A minibinder for a Thoeris anti-defense 2-like protein

We start with a helical minibinder of 63 residues, set against a Thoeris anti-defense 2-like domain-containing protein from Schitoviridae. The structures and effects on binding are all computed, so take them as presumably reasonable guesses, with nothing measured.

The target, possibly one domain of the protein: MNVEMAAEGQFEYALIKLKANLAMSRRGWNGENQFVYYVPANEYPAQTGIAQLAFPSNAVPYEGYFALKNAQGKVSVWVPSTGDLLADDWYEFDMAAYFQEQTALPSP

The starting binder: QSIYEIYLRFQKLQQKSRGLEVMQEMKRVYRQYKAEGELRKAAGVKEAFELLIPPEYADFLDQ

This is the structural model for those sequences.
Amino acid sequence: MNVEMAAEGQFEYALIKLKANLAMSRRGWNGENQFVYYVPANEYPAQTGIAQLAFPSNAVPYEGYFALKNAQGKVSVWVPSTGDLLADDWYEFDMAAYFQEQTALPSP
Amino acid sequence: QSIYEIYLRFQKLQQKSRGLEVMQEMKRVYRQYKAEGELRKAAGVKEAFELLIPPEYADFLDQ
Repeated sequence: MNVEMAAEGQFEYALIKLKANLAMSRRGWNGENQFVYYVPANEYPAQTGIAQLAFPSNAVPYEGYFALKNAQGKVSVWVPSTGDLLADDWYEFDMAAYFQEQTALPSP
Repeated sequence: QSIYEIYLRFQKLQQKSRGLEVMQEMKRVYRQYKAEGELRKAAGVKEAFELLIPPEYADFLDQ
């Protein structure tokens, strides 16, 4: 057995999964469909006057970040708490089920 | 093609294309699905956009 393998449920396990472009959540989070995922670095168009002045090429370089999709449906930059780093209840969030649920037609 | 496969397609595109190009392609596909009456697929593109593209661009698909 490889003793260097990340233990399931630990943050280091979650971090490996996040870097593999998988979404992760914690069992202790109280929100429906709350999860974190990796957004890679990229370039995006300048949208504000200040950004247009600072980036006349109309290409704003964004560094990569972990995003949090919260229970209210909003996305923000995820800043892990010490509690998140020390938690043992991390699991892989089922993105396929999420998309199926979010795009389902209303029941009659 | 499942709605999750639409998300995965754009996630992969984001890894090899500039952000504006990804946004423009998502908008094209979104508008096409809406015009075809494929409302579930259009909602899937919108959900993928909200996850993959920085939130300051949230109105881009509807502009």

The binder covers two main patches. Its I3, Y4 and Y7, on helix 1, and E47, on helix 3, meet a target helix bearing M95, Y98, F99 and T103. Binder Q14, S17 and G19 hydrogen-bond along the target strand from N42 to Y44, while the loop carrying binder P54 and Y57 rests on Y44. Binder L51 sits where the target's helix and strands come together, among F35, Y37, K69 and F99.

1. Honestly, the S17->N, L51->P mutant looks like a big step backward in predicted binding. It has no reliable placement on the target, so there are no new contacts to read. Originally, the binder's loop residue S17 hydrogen-bonds to target N42, and L51 fills a largely aromatic pocket. Proline could distort helix 3, but we cannot separate the mutations here. The start remains the running best.

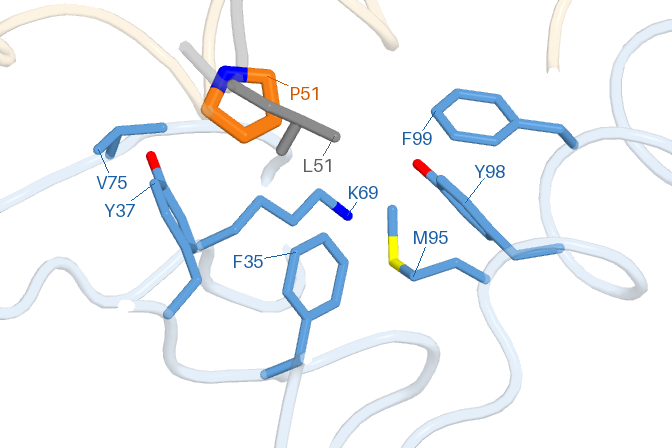
L51->P among target residues including F35, Y37 and F99, with the old side chain gray, the new one orange and the target's residues blue. In every panel, a dashed line is a polar contact in that particular model; the text goes by what most predictions agree on, which may be fewer bonds.

2. Next we look at E50->Q with Y57->F. Predicted call: enhances binding. On binder helix 3, E50 only grazes target V75, whereas Q50 hydrogen-bonds to the backbone of target G73, presumably through its amide. In the binder loop, F57 gives up tyrosine's hydrogen bond to the target P45 backbone but keeps its ring against Y44, P45 and Q47. Binder E56 also gains contact with Q47. Either mutation could be responsible, and both go into the running best.

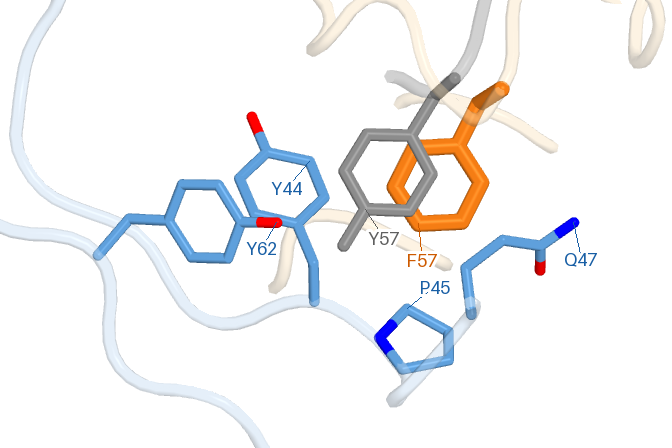
Y57->F beside target Y44, P45, Q47 and Y62.

3. Introducing L20->Q into the binder leaves its predicted affinity about the same. Leucine and glutamine both lean from helix 2 onto target P45, suggesting that this contact does not require a fully nonpolar side chain. We keep L20.

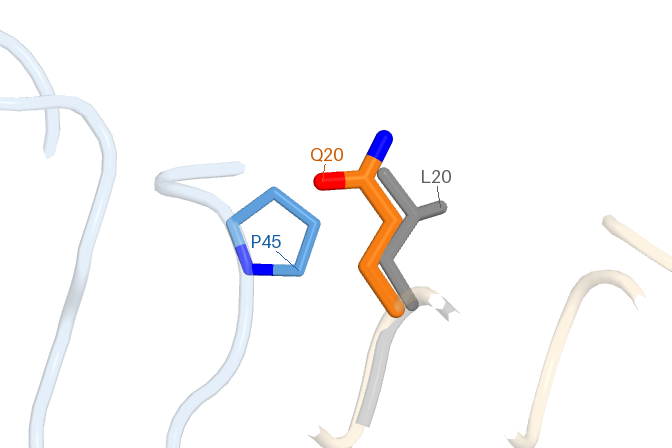
L20->Q beside target P45.

4. The Q50->T, L51->W mutant honestly looks like a large step backward in the prediction. Binder T50 loses the bond to target G73. W51 keeps target F35, Y37 and F99 but trades K69 for M95 and Y98, while binder E47 stops resting on Y98. Tryptophan may crowd the pocket, though this pair alone cannot establish that. Neither mutation is kept.

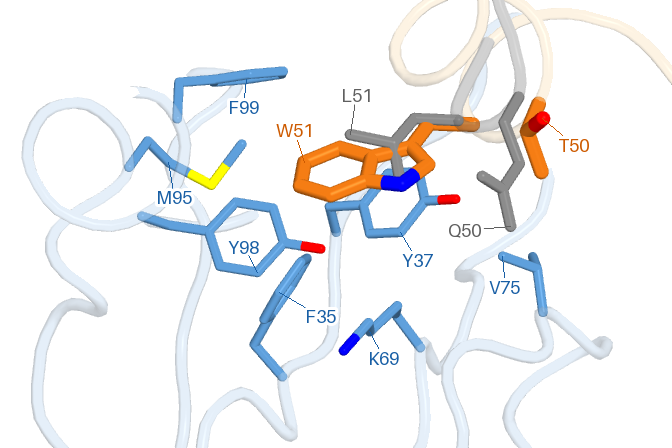
L51->W and Q50->T with target F35, Y37, K69, V75, M95, Y98 and F99.

5. Now take Y4->L with M23->W. Predicted call: greatly reduces binding. In the running best, Y4 on helix 1 covers target M95, A96 and F99, and M23 on helix 2 touches target Y44. The mutant cannot be placed with confidence, so lost aromatic surface and added bulk are both just possible explanations. We keep neither.

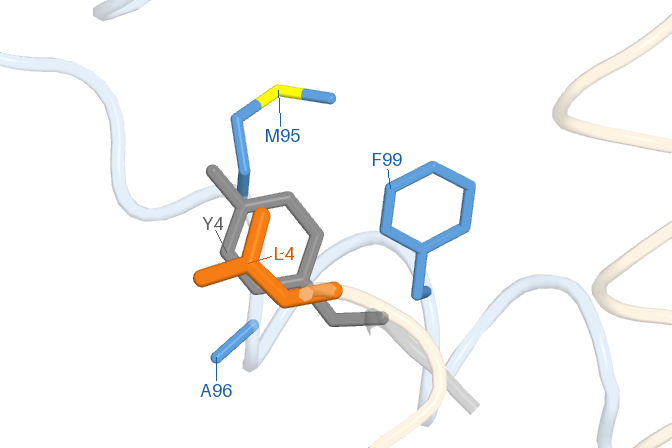
Y4->L beside target M95, A96 and F99.

6. Introducing I3->F lowers the binder's modelled affinity. Near the start of helix 1, phenylalanine retains target F99 and T103, reaches Q102 and adds a backbone hydrogen bond with T103. Binder M23 and R40 gain contacts too. However, binder Y4 and Y7 come off target M95, and Q14 comes off target P40, so the ring may shift the helix at a net cost. I3 stays.

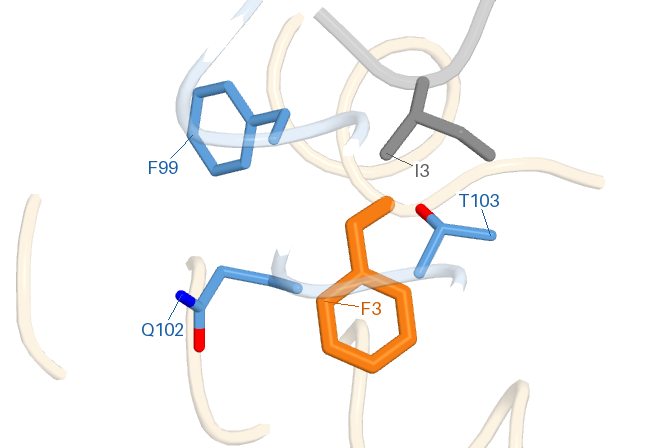
I3->F beside target F99, Q102 and T103.

7. Honestly, the Q50->T mutant looks like a wash for predicted binding. The shorter threonine merely brushes target G73 and V75, without glutamine's hydrogen bond to G73. That bond therefore seems dispensable, which points to tryptophan as the trouble in mutant 4. The running best keeps Q50.

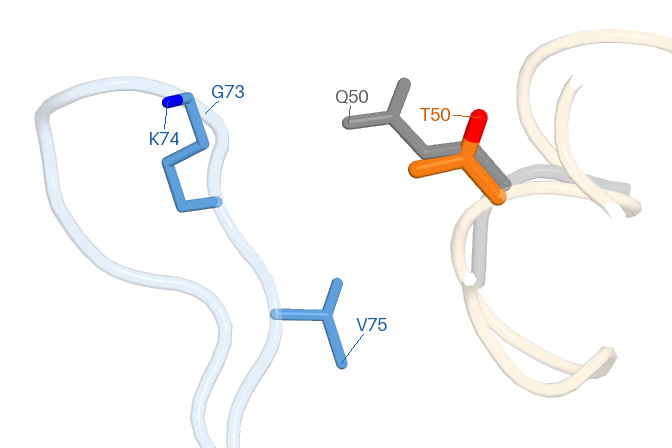
Q50->T near target G73, K74 and V75.

8. We turn to G19->H. Predicted call: sharply reduces binding. G19 begins binder helix 2, where its backbone hydrogen-bonds with target N42 and E43. With histidine, no dependable arrangement of the complex emerges. Glycine has no side chain, and may allow a close approach to the strand that a ring disturbs. G19 stays.

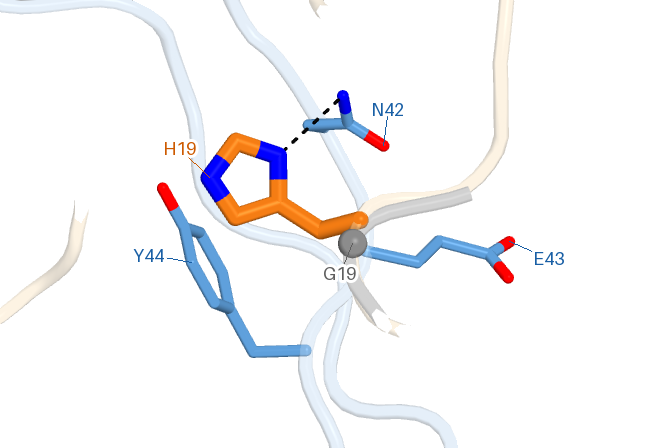
G19->H beside target N42, E43 and Y44.

9. Introducing E47->L into the binder increases its predicted affinity. On helix 3, glutamate hydrogen-bonds to target Y98 and lies against Y98 and F99. Leucine loses that bond, keeps both rings and adds target Q102. Binder A48 also settles against F99, although Q50 lets go of target G73. This aromatic surface plausibly prefers a hydrocarbon to a charged group that must shed water. L47 joins the running best.

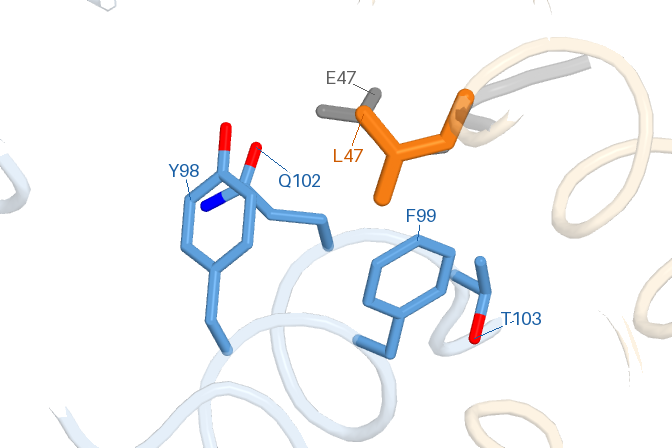
E47->L beside target Y98, F99, Q102 and T103.

10. In the prediction, the L51->V mutant looks like a step backward. Valine holds on to target Y37 but loses F35, K69 and F99, and binder Y4 also loses F99. It seems too short to fill the pocket, and new contacts from binder Q11 and M23 apparently do not compensate. We keep leucine.

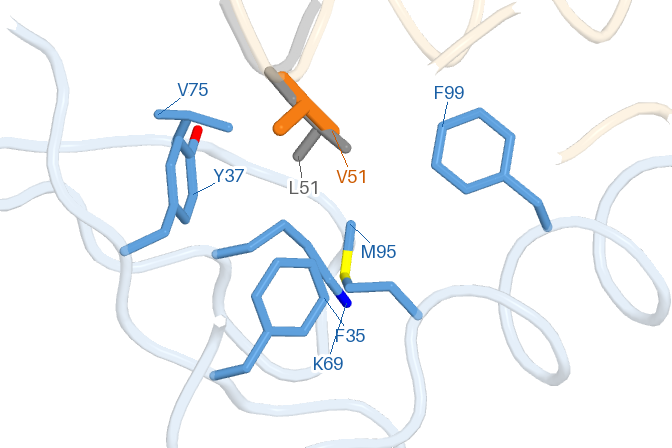
L51->V among target residues including F35, Y37, K69 and F99.

11. Consider L51->P on its own. Predicted call: greatly reduces binding. Of leucine's target partners, proline touches only Y37, and the backbone hydrogen bond to Y37 passes to binder Q50. Binder Y7 and Q14 lose target M95 and P40, respectively. Proline probably underfills the pocket and strains the helix, which could suffice to explain mutant 1. The running best is unchanged.

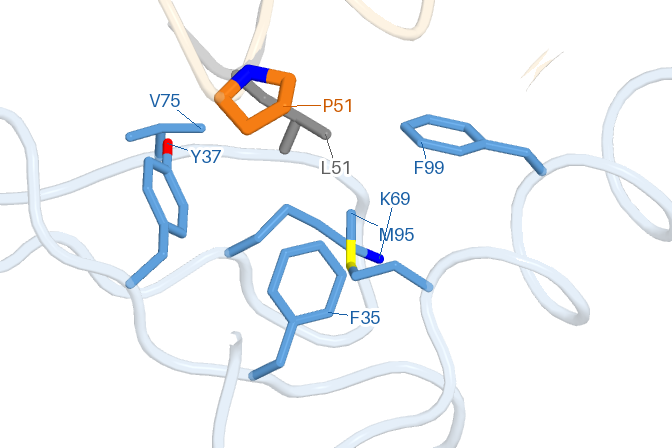
L51->P with target F35, Y37, K69, V75, M95 and F99.

12. Introducing Q14->H and S17->P together cuts the expected affinity steeply. On binder helix 1, H14 preserves glutamine's contacts with target P40, N42 and Y44. In the following loop, P17 loses serine's backbone hydrogen bond to N42, and farther away binder E56 no longer lies against target Y62. Proline lacks a backbone NH and restricts loop shape, making it a suspect, but its effect is not isolated. Both are dropped.

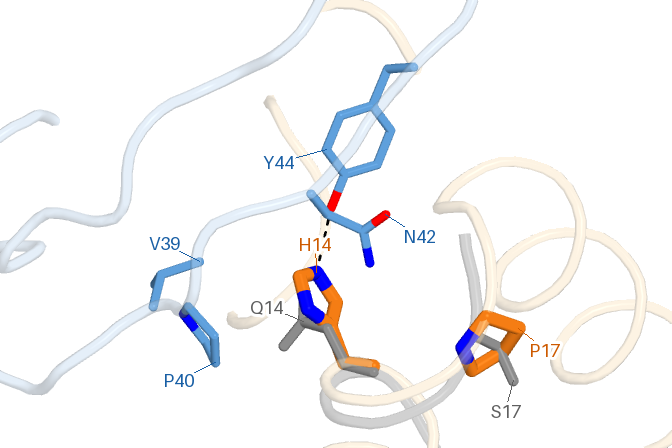
Q14->H and S17->P beside target V39, P40, N42 and Y44.

13. Honestly, the G19->Y, L47->V mutant looks like a major setback for modelled binding. Binder Y19 keeps the backbone bonds and presses onto target N42 and Y44, but binder M23 loses Y44, and P54 and E56 no longer rest on target Y62. Meanwhile, V47 retains target F99 and loses Y98 and Q102. Crowding at one site and short reach at the other may both contribute. Neither is carried forward.

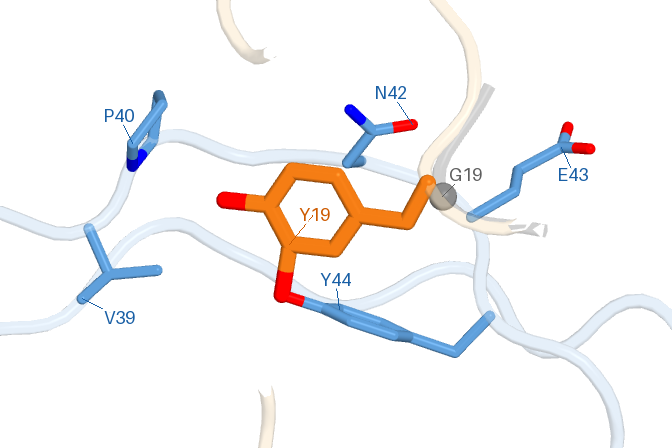
G19->Y beside target V39, P40, N42, E43 and Y44.

14. Now we look at I3->P. Predicted call: enhances binding. Isoleucine touches target F99 and T103, while proline touches only T103. Binder A48 also leaves F99, and E56 eases off target Y62, so the contacts do not explain the gain. Proline often suits the first turn of a helix, which may matter here. P3 enters the running best.

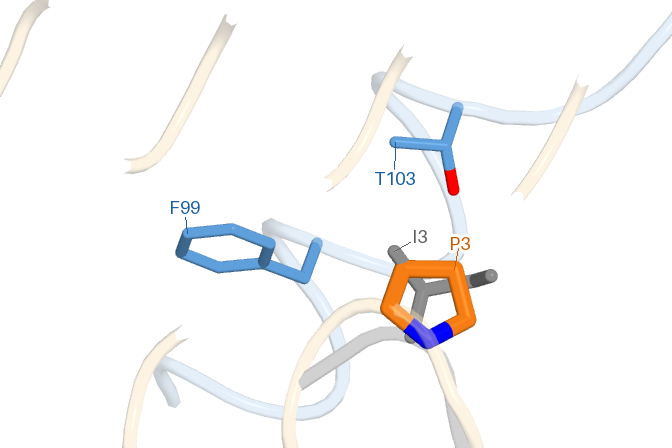
I3->P beside target F99 and T103.

15. Introducing R18->P leaves the computed affinity essentially unchanged. This binder loop arginine forms a salt bridge with target E43 in the starting design, but in the running best it only skims N42 and E43. Proline does likewise, so there seems to be little to lose. We keep R18.

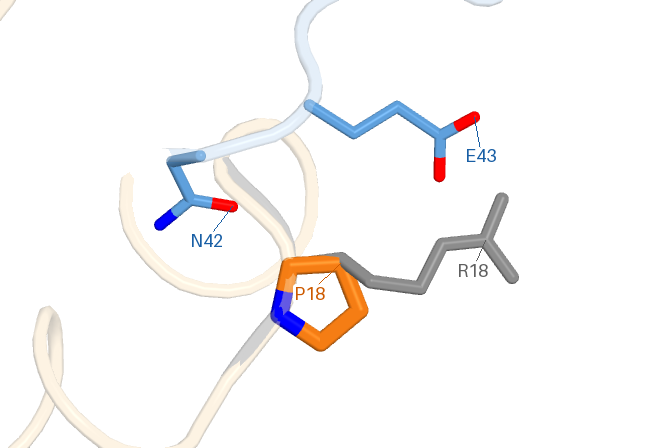
R18->P near target N42 and E43.

16. The Q24->E, G44->V mutant looks like a step backward for predicted binding. Binder position 24, on helix 2, has no consistent target contact either way. On helix 3, valine presses against target F99 and T103, which glycine hardly reaches. Binder P3 switches from T103 to F99, and Y4 loses F99. Valine may displace helix 1, though the added charge could also matter. Neither is kept.

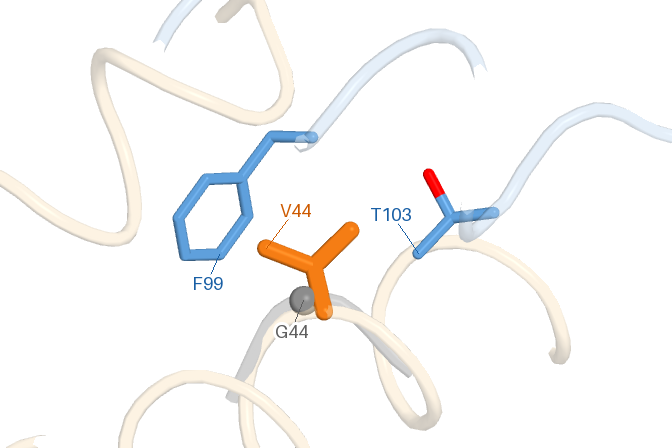
G44->V beside target F99 and T103.

17. Take L51->Y. Predicted call: reduces binding. Tyrosine keeps leucine's target partners, adds V75 and Y98, and hydrogen-bonds to Y98, but binder L47 loses its contact with that ring. As with tryptophan, a larger side chain seems to compete with its neighbor on helix 3. L51 stays.

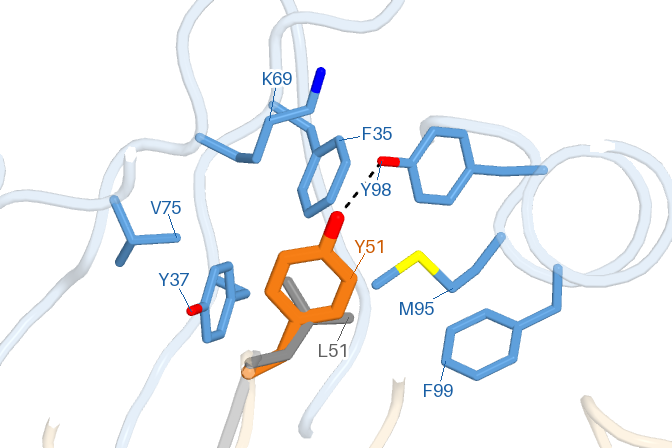
L51->Y among target residues including F35, Y37, V75, Y98 and F99.

The best design overall carries I3->P, E47->L, E50->Q and Y57->F. It is predicted to bind far better than the start, and its interface is modelled with confidence.

Its sequence: QSPYEIYLRFQKLQQKSRGLEVMQEMKRVYRQYKAEGELRKAAGVKLAFQLLIPPEFADFLDQ

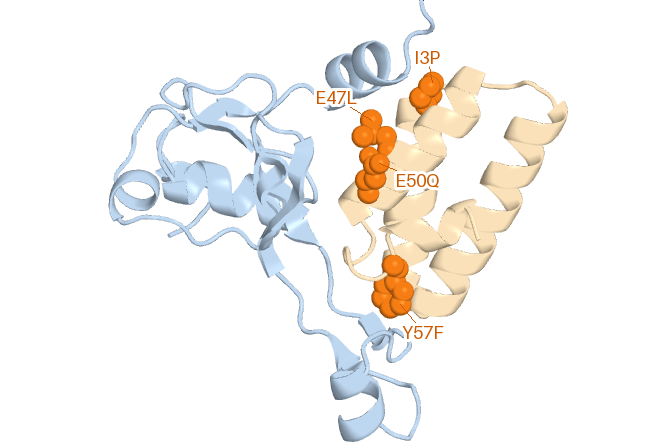
The whole final complex, with the target pale blue, the binder pale orange and the side chains that differ from the start as orange spheres.

So what does this target want? The predictions favor nonpolar side chains of the right size on binder helix 3. Leucine at 51 suits the pocket of target F35, Y37, K69 and F99 better than valine, proline, tyrosine or, apparently, tryptophan. Leucine at 47 is preferred to glutamate against target Y98 and F99. On binder helix 1, they favor proline at 3 and disfavor phenylalanine, with Y4 and Y7 covering target M95 and F99.

Along the target strand, the predictions favor glycine at binder position 19 and keeping the hydrogen bonds from Q14 and S17. The best design also sets M23, P54 and an aromatic ring at 57 against target Y44, though their separate contributions are untested. Binder positions 18, 20 and 50 tolerate the substitutions tried. Avoid rings at 19, be cautious about proline at 17 or bulk at 23 and 44, and check whether each new contact costs a neighbor its own.